The target is an ATP-binding protein from Pseudomonadota, possibly a single domain of it.

Target sequence: MGMSRDTLMKYLTEAFPDAEITLTDLAGDDNHWQAEIVSTAFAGVPRVRQHQMVYDALKGDMGGVLHALALKTRAP

Starting minibinder sequence: SNHHLTPQERRTMKDLWRLVRKRLKEVGDPKLIEILDQYKPGPSTVDEVIDLHEVIVELKAKVPGLKPIAARFFKAMMEILAQQ

The predicted pose of the binder on its target:
């Protein structure tokens, strides 16, 4: 069982309050997401760390949603 | 920085890459195989693991049979990221 669009957006917004966040439903099934996250929090941060920061923010949803979540992260 | 995988992490990634490739070969779309073969015989750096995960999520949207392999790949990636 996965994490809903609203819950995913809530966690990401809470973790990155200044971010521009775009969630794309890759298959039209509410189950495969691309999250593009553009945040000043990523400035000067290596991409591996950027992804770690995002997955850490989503810690309560392991096993269901995150294997179906593609990330694109960058600083503005 | 571009972090390299440990020998065990590389072995795990090679095994998972081969399972994805096998499933894609059963589908028979050579363009999907070509995309995956850019990472042959499996990702060798943490950045490549992240790149391949993005590819696998997109492929899974097209190939439902990848779901169990994608779940295993993600779990292995999370373990790798936790070491950073």
């Amino acid at each position: 069982m996965g994490m809903s669009r609203d819950t995913l957006m809530k966690y990401l917004t809470e973790a990155f309050p200044d971010a521009e966040i775009t969630l794309t439903d890759l298959a039209g099934d509410d189950n495969h997401w691309q999250a593009e996250i553009v945040s000043t929090a990523f400035a000067g941060v290596p991409r591996v760390r950027q992804h770690q920061m995002v997955y850490d923010a989503l810690k309560g949803d392991m096993g269901g949603v995150l294997h179906a979540l593609a990330l694109k992260t960058r600083a503005p | 920085s571009n972090h390299h995988l440990t020998p065990q992490e590389r072995r795990t990634m090679k095994d998972l890459w081969r399972l994805v490739r096998k499933r894609l070969k059963e589908v028979g779309d050579p363009k999907l195989i070509e995309i995956l073969d850019q990472y042959k015989p499996g990702p060798s750096t943490v950045d490549e693991v992240i790149d391949l995960h993005e590819v696998i999520v997109e492929l899974k949207a097209k190939v439902p049979g990848l779901k169990p392999i994608a779940a295993r790949f993600f779990k292995a990636m999370m373990e790798i990221l936790a070491q950073q």

All structures and effects on binding described here come from computational prediction, and none has been measured.

The first step applies D51R/V57I to the binder's third helix, where D51 forms a salt bridge with target R47 and V57 rests against target A68, L69 and A70. The pair is predicted to make the design bind worse. The variant cannot be placed on the target with confidence. Charge repulsion between the arginines is a plausible cause, though the larger isoleucine may contribute. The starting design remains the current lead.

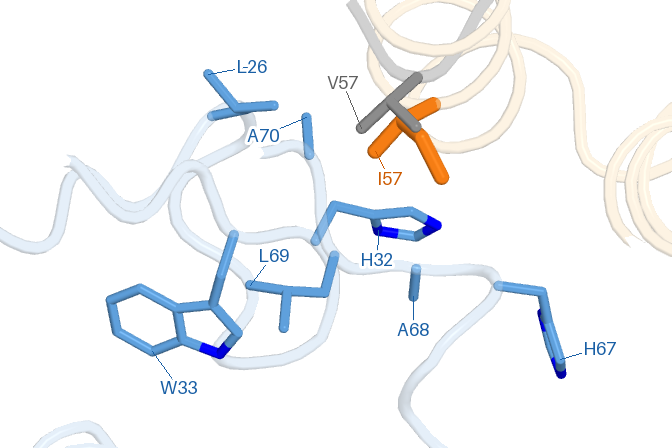
Binder V57I beside target A68, L69 and A70, with the old side chain in gray, the new one in orange and target residues in blue. Throughout, dashed lines are the polar contacts of just the one model drawn; some don't hold up in repeat predictions, and the text doesn't count them.

I50L/K67D changes an isoleucine lying against target R47, V48 and H51, and a fourth-helix lysine with no consistent partner. Following these substitutions, the modelled complex is more stable, and both are carried forward. L50 meets the same target residues, while binder K60 gains packing against target H67. Leucine may fit this helical surface better, but its effect cannot be separated from the charge reversal.

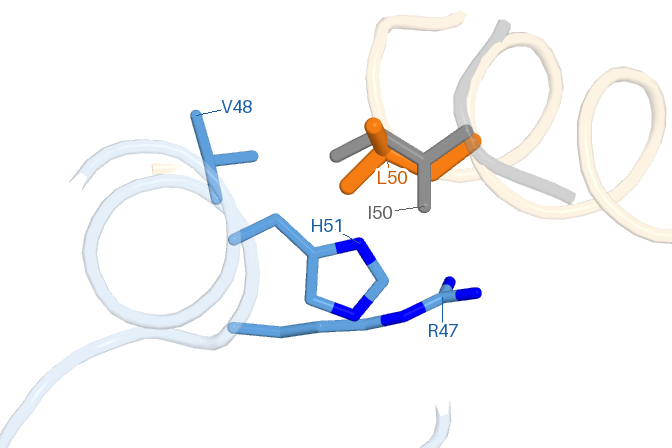
Binder I50L with target R47, V48 and H51.

V46R/D51E/F74H alters the valine touching target V48, the aspartate paired with target R47, and the ring that covers target Y55, L66 and H67. Predicted binding after this step is far worse than that of the current lead. No reliable arrangement emerges, so contacts cannot assign the blame, although a charged arginine seems a poor partner for the nonpolar target V48.

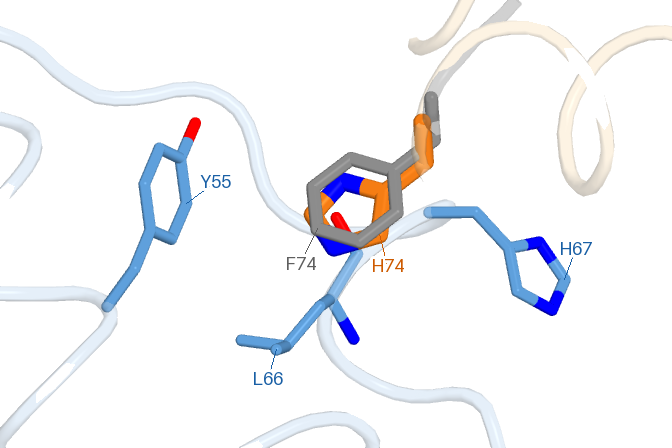
Binder F74H with target Y55, L66 and H67.

D51Q/V57Y/Q84Y replaces the same aspartate, the valine over target A68 to A70, and the terminal glutamine beside target V48. Together they are expected to make the design bind far worse. Its position on the target is uncertain. Glutamine cannot keep the salt bridge, and tyrosine may be too bulky for the valine's site.

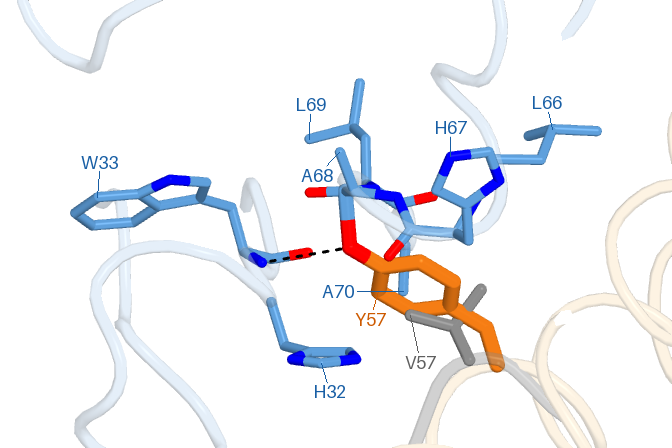
Binder V57Y with target H32, W33 and L66 to A70.

D51E/H53F/A82S lengthens the acid facing target R47, replaces a histidine that touches target H67 and hydrogen-bonds to the target L69 backbone, and changes an alanine grazing target Q52. The resulting complex is computed to be less stable. E51 has no steady partner, F53 keeps only the packing, and S82 remains peripheral. The lost polar contacts probably matter, and charge alone appears insufficient at binder position 51.

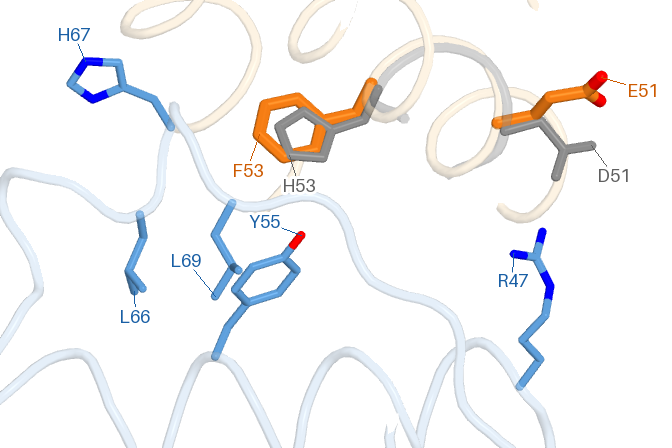
Binder H53F/D51E with target R47, Y55, L66, H67 and L69.

L50E/F74I changes two hydrophobic contacts, the leucine on target R47, V48 and H51 and the phenylalanine on target Y55, L66 and H67. Modelled binding is far worse than that of the current lead. There is no dependable structure to inspect, but burying a carboxylate and giving up a broad aromatic face could both be costly.

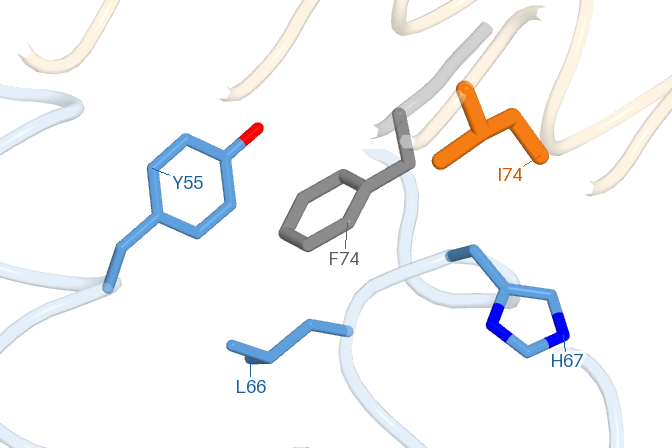
Binder F74I, laid onto the earlier design's pose, with target Y55, L66 and H67.

In E54N/M78V, the outgoing glutamate pairs with target R47 and K72 and touches target A70, while the methionine leans on target Y55. The substitutions are predicted to make the design bind better, and it becomes the current lead. N54 stays against target A70 and hydrogen-bonds to the target L71 backbone. V78 meets target M62, and binder H53 and M77 pick up target L66. This rearrangement may compensate for the lost salt bridges.

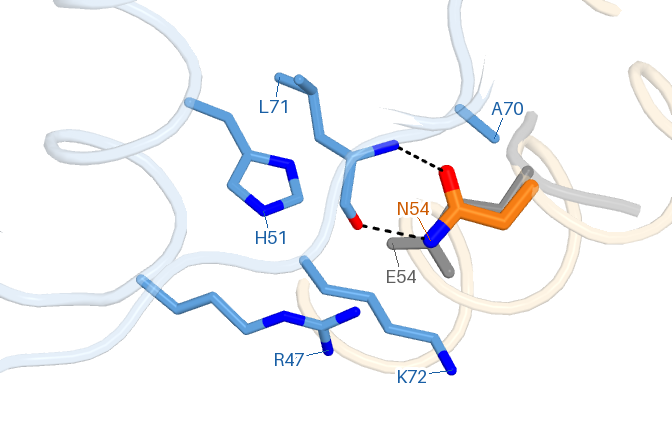
Binder E54N with target R47, H51, A70, L71 and K72.

S1V/D47Y replaces a serine that just brushes target P46 and an aspartate with a backbone hydrogen bond to target R47. Following this step, the predicted complex is far less stable. V1 makes no lasting contact, and Y47 lies against target R47 and V48 without the hydrogen bond. Contacts with target L66 and M62 also disappear, suggesting that the large ring shifts the binder.

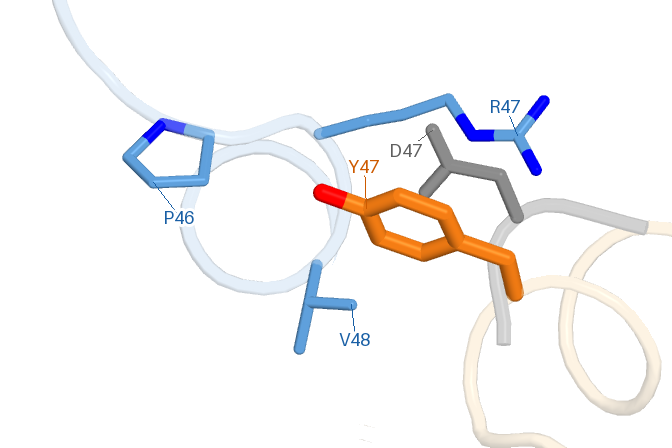
Binder D47Y with target P46, R47 and V48.

L50V/V57S shortens the leucine on target R47, V48 and H51 and the valine on target L69 and A70. Computed binding is far weaker than that of the current lead. V50 no longer reaches target R47, while S57 touches target A68 and A70 and hydrogen-bonds to the target H67 backbone. The new hydrogen bonding apparently fails to repay the loss of nonpolar surface.

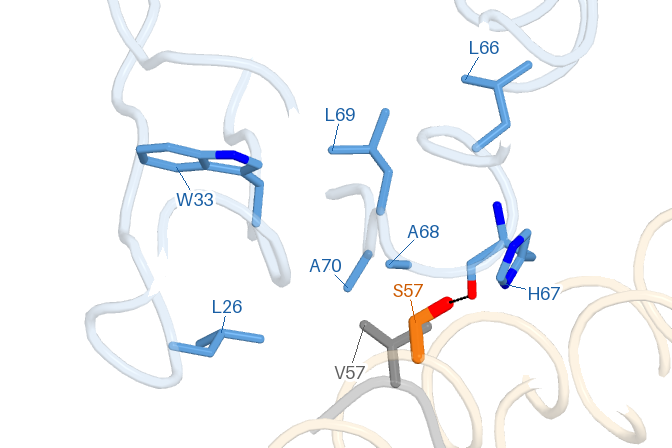
Binder V57S with target H67, A68, L69 and A70.

N54V/V57N/K60Y changes the asparagine bonded to the target L71 backbone, the valine on target L69 and A70, and the lysine against target H32 and H67. These are expected to make the design bind far worse. V54 only skims the target strand. N57 bonds to the target W33 backbone, and Y60 to target D29. Losing the bond at binder position 54 and making position 57 polar may outweigh those gains.

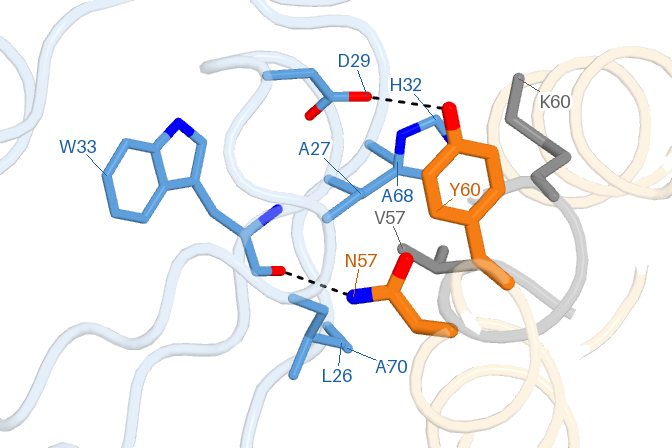
Binder V57N/K60Y with target L26, A27, D29, H32, W33 and A70.

A61G/F74Y removes a methyl group that touches target H32 and adds a hydroxyl to the ring on target L66 and H67. With both in place, the modelled complex is less stable. G61 hardly reaches the target, whereas Y74 keeps the ring's partners. Glycine probably costs both packing and helix stability, though a penalty from the hydroxyl cannot be excluded.

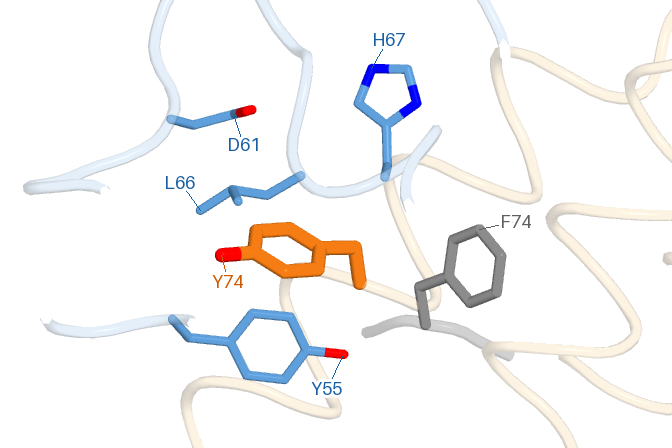
Binder F74Y with target Y55, D61, L66 and H67.

D47P/V57E/K60Y replaces the aspartate bonded to target R47, the valine on target L69 and A70, and the lysine on target H32 and H67. Predicted binding is worse than that of the current lead. P47 preserves the backbone hydrogen bond, E57 bonds to target H32, and Y60 again reaches target D29. However, binder H53 loses target L66 and binder N54 loses its packing on target A70. A charge in the valine's nonpolar site may be part of the cost.

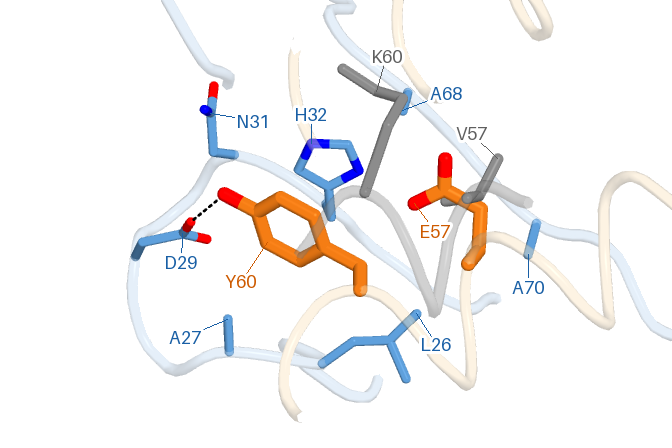
Binder V57E/K60Y with target A27, D29, H32 and A70.

N54E/K60A/F74H alters the asparagine on target A70 and L71, the lysine on target H32 and H67, and the phenylalanine on target L66 and H67. The set is predicted to make the design bind better and is carried forward. E54 regains its salt bridge with target K72, and A60 makes a backbone hydrogen bond to target H32. H74 touches target Y55, L66 and H67 and bonds to the L66 backbone. Binder D47 also pairs with target R47, so better charge matching may explain the gain. Histidine at position 74, earlier part of a large loss, is tolerated in this setting.

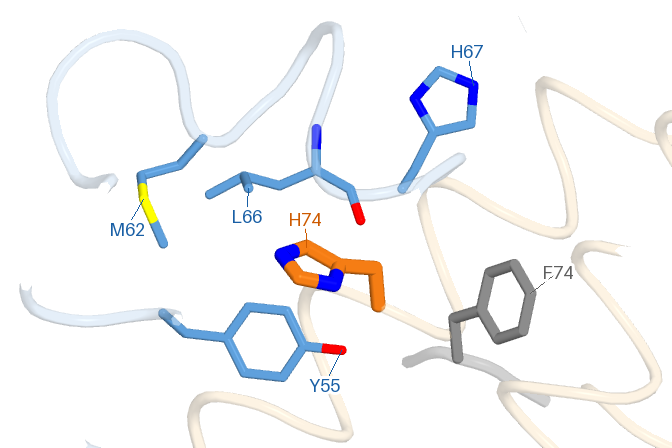
Binder F74H with target Y55, M62, L66 and H67.

L50W/L81H puts rings in place of two leucines, one on target R47, V48 and H51, the other on target Q52 and Y55. Following this pair, the computed complex is far less stable. W50 leaves target R47 and extends to target Q52 and Y55, while H81 bonds to target D56. Binder V46 loses target V48 and binder D47 loses its salt bridge, suggesting that tryptophan wedges this end of the helix away.

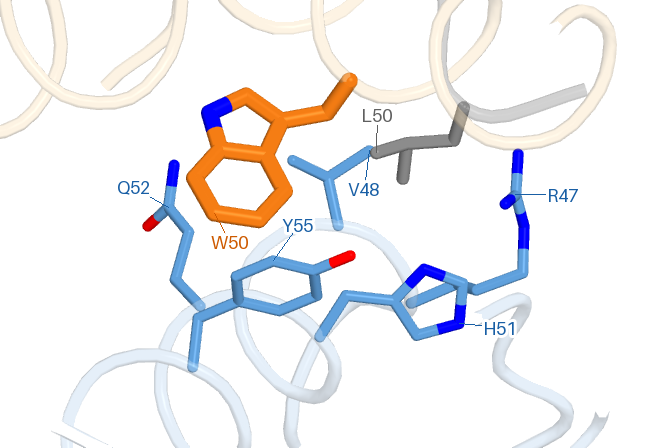
Binder L50W with target R47, V48, H51, Q52 and Y55.

L50K/H53E/E54Y changes the leucine on the target helix, the histidine now bonded to target Y55, and the glutamate paired with target K72. Expected binding is far worse than that of the current lead. The prediction settles on no clear pose. A lysine next to target R47 and the removal of a salt bridge are both plausible causes.

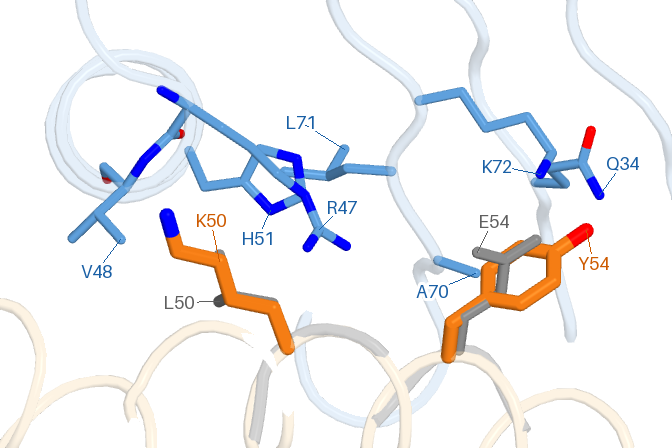
Binder E54Y/L50K, laid onto the earlier design's pose, with target R47, V48, H51, A70 and K72.

E58V/H74F/L81S replaces a glutamate at the fringe of target L26 and Q34, the histidine on target Y55, L66 and H67, and the leucine on target Q52 and Y55. These are modelled to make the design bind better, and it becomes the current lead. V58 stays marginal, F74 keeps the packing without the hydrogen bond, and S81 touches target Q52 and makes a backbone hydrogen bond to it. Binder A70 also meets target H67. Phenylalanine may suit this largely nonpolar patch better, but the contacts single out no cause.

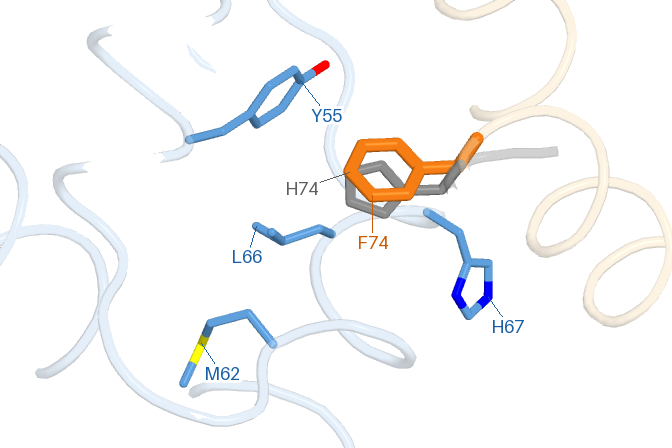
Binder H74F with target Y55, M62, L66 and H67.

L50F/A61E enlarges the leucine on target R47, V48 and H51 and the alanine on target L26 and H32. After these substitutions, the predicted complex is far less stable. No trustworthy placement is found. Crowding at either site could be responsible, as could a charge beside target L26.

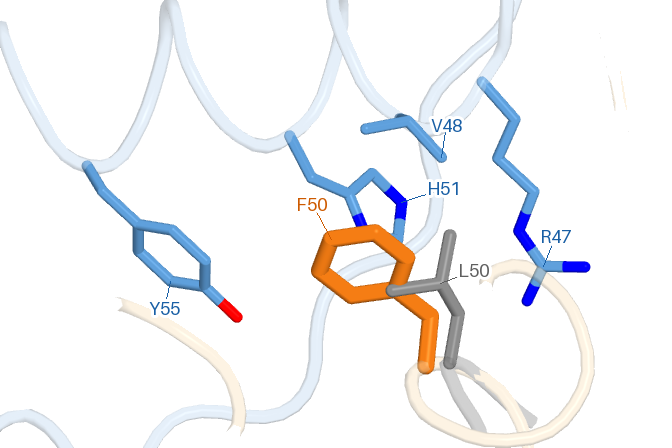
Binder L50F with target R47, V48, H51 and Y55.

D67E/F74L changes an aspartate that now bonds to target H32 and touches target H67, along with the phenylalanine on target Y55, L66 and H67. Predicted binding is worse than that of the current lead. Both new residues keep the same partners, so the contacts do not explain the drop.

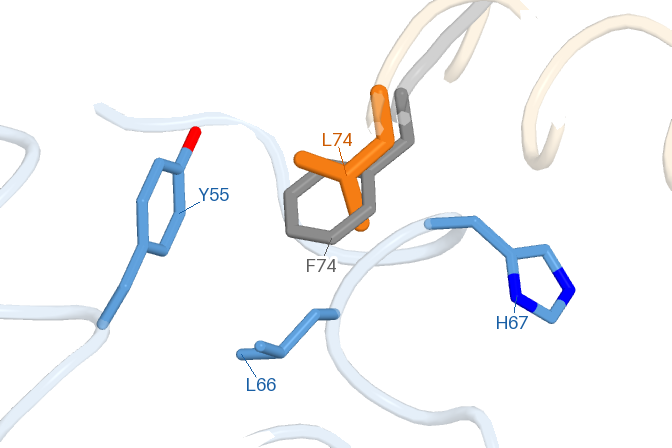
Binder F74L with target Y55, L66 and H67.

The best design overall carries I50L/E58V/K60A/K67D/M78V/L81S, with E54 and F74 back as they began. It is predicted to bind far better than the starting design, and its interface is modelled with confidence.

Final sequence: SNHHLTPQERRTMKDLWRLVRKRLKEVGDPKLIEILDQYKPGPSTVDEVLDLHEVIVVLAAKVPGLDPIAARFFKAMVEISAQQ

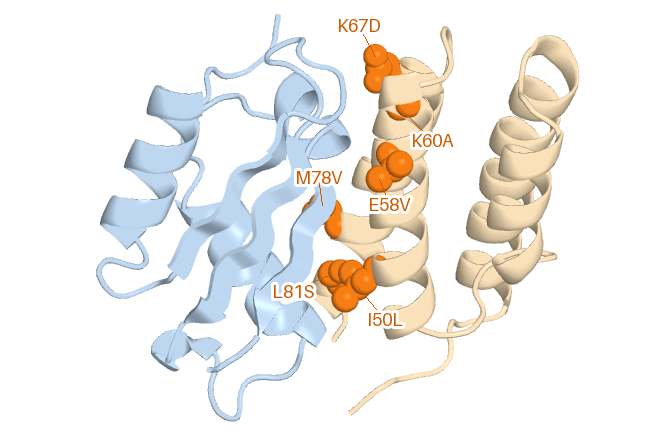
The whole final complex, with the target in pale blue, the binder in pale orange and side chains that differ from the start as orange spheres.

The predictions favor a binder whose third helix presents compact nonpolar side chains: leucine at 50 against target R47, V48 and H51, valine at 57 over target A68 to A70, and alanine at 61 beside target L26 and H32. Acids accompany them, with D51 pairing with target R47 and E54 with target K72, although asparagine at 54 also appears in an improved design. Binder V46 and D47 hold the end of this helix against target V48 and R47. On the fourth helix, the preferred partner for target Y55, L66 and H67 is phenylalanine at 74, with histidine workable in one setting, while D67 and S81 reach target H32 and Q52 respectively.

The predictions disfavor designs with aromatic, charged or smaller residues at binder position 50, larger or polar ones at 57, or any tested replacement of D47, D51, H53 or A61. Designs with isoleucine, leucine or tyrosine at 74 also fall behind. Because every step combines substitutions, these preferences are inferences, firmest at positions 50, 51 and 57, where several different variants agree.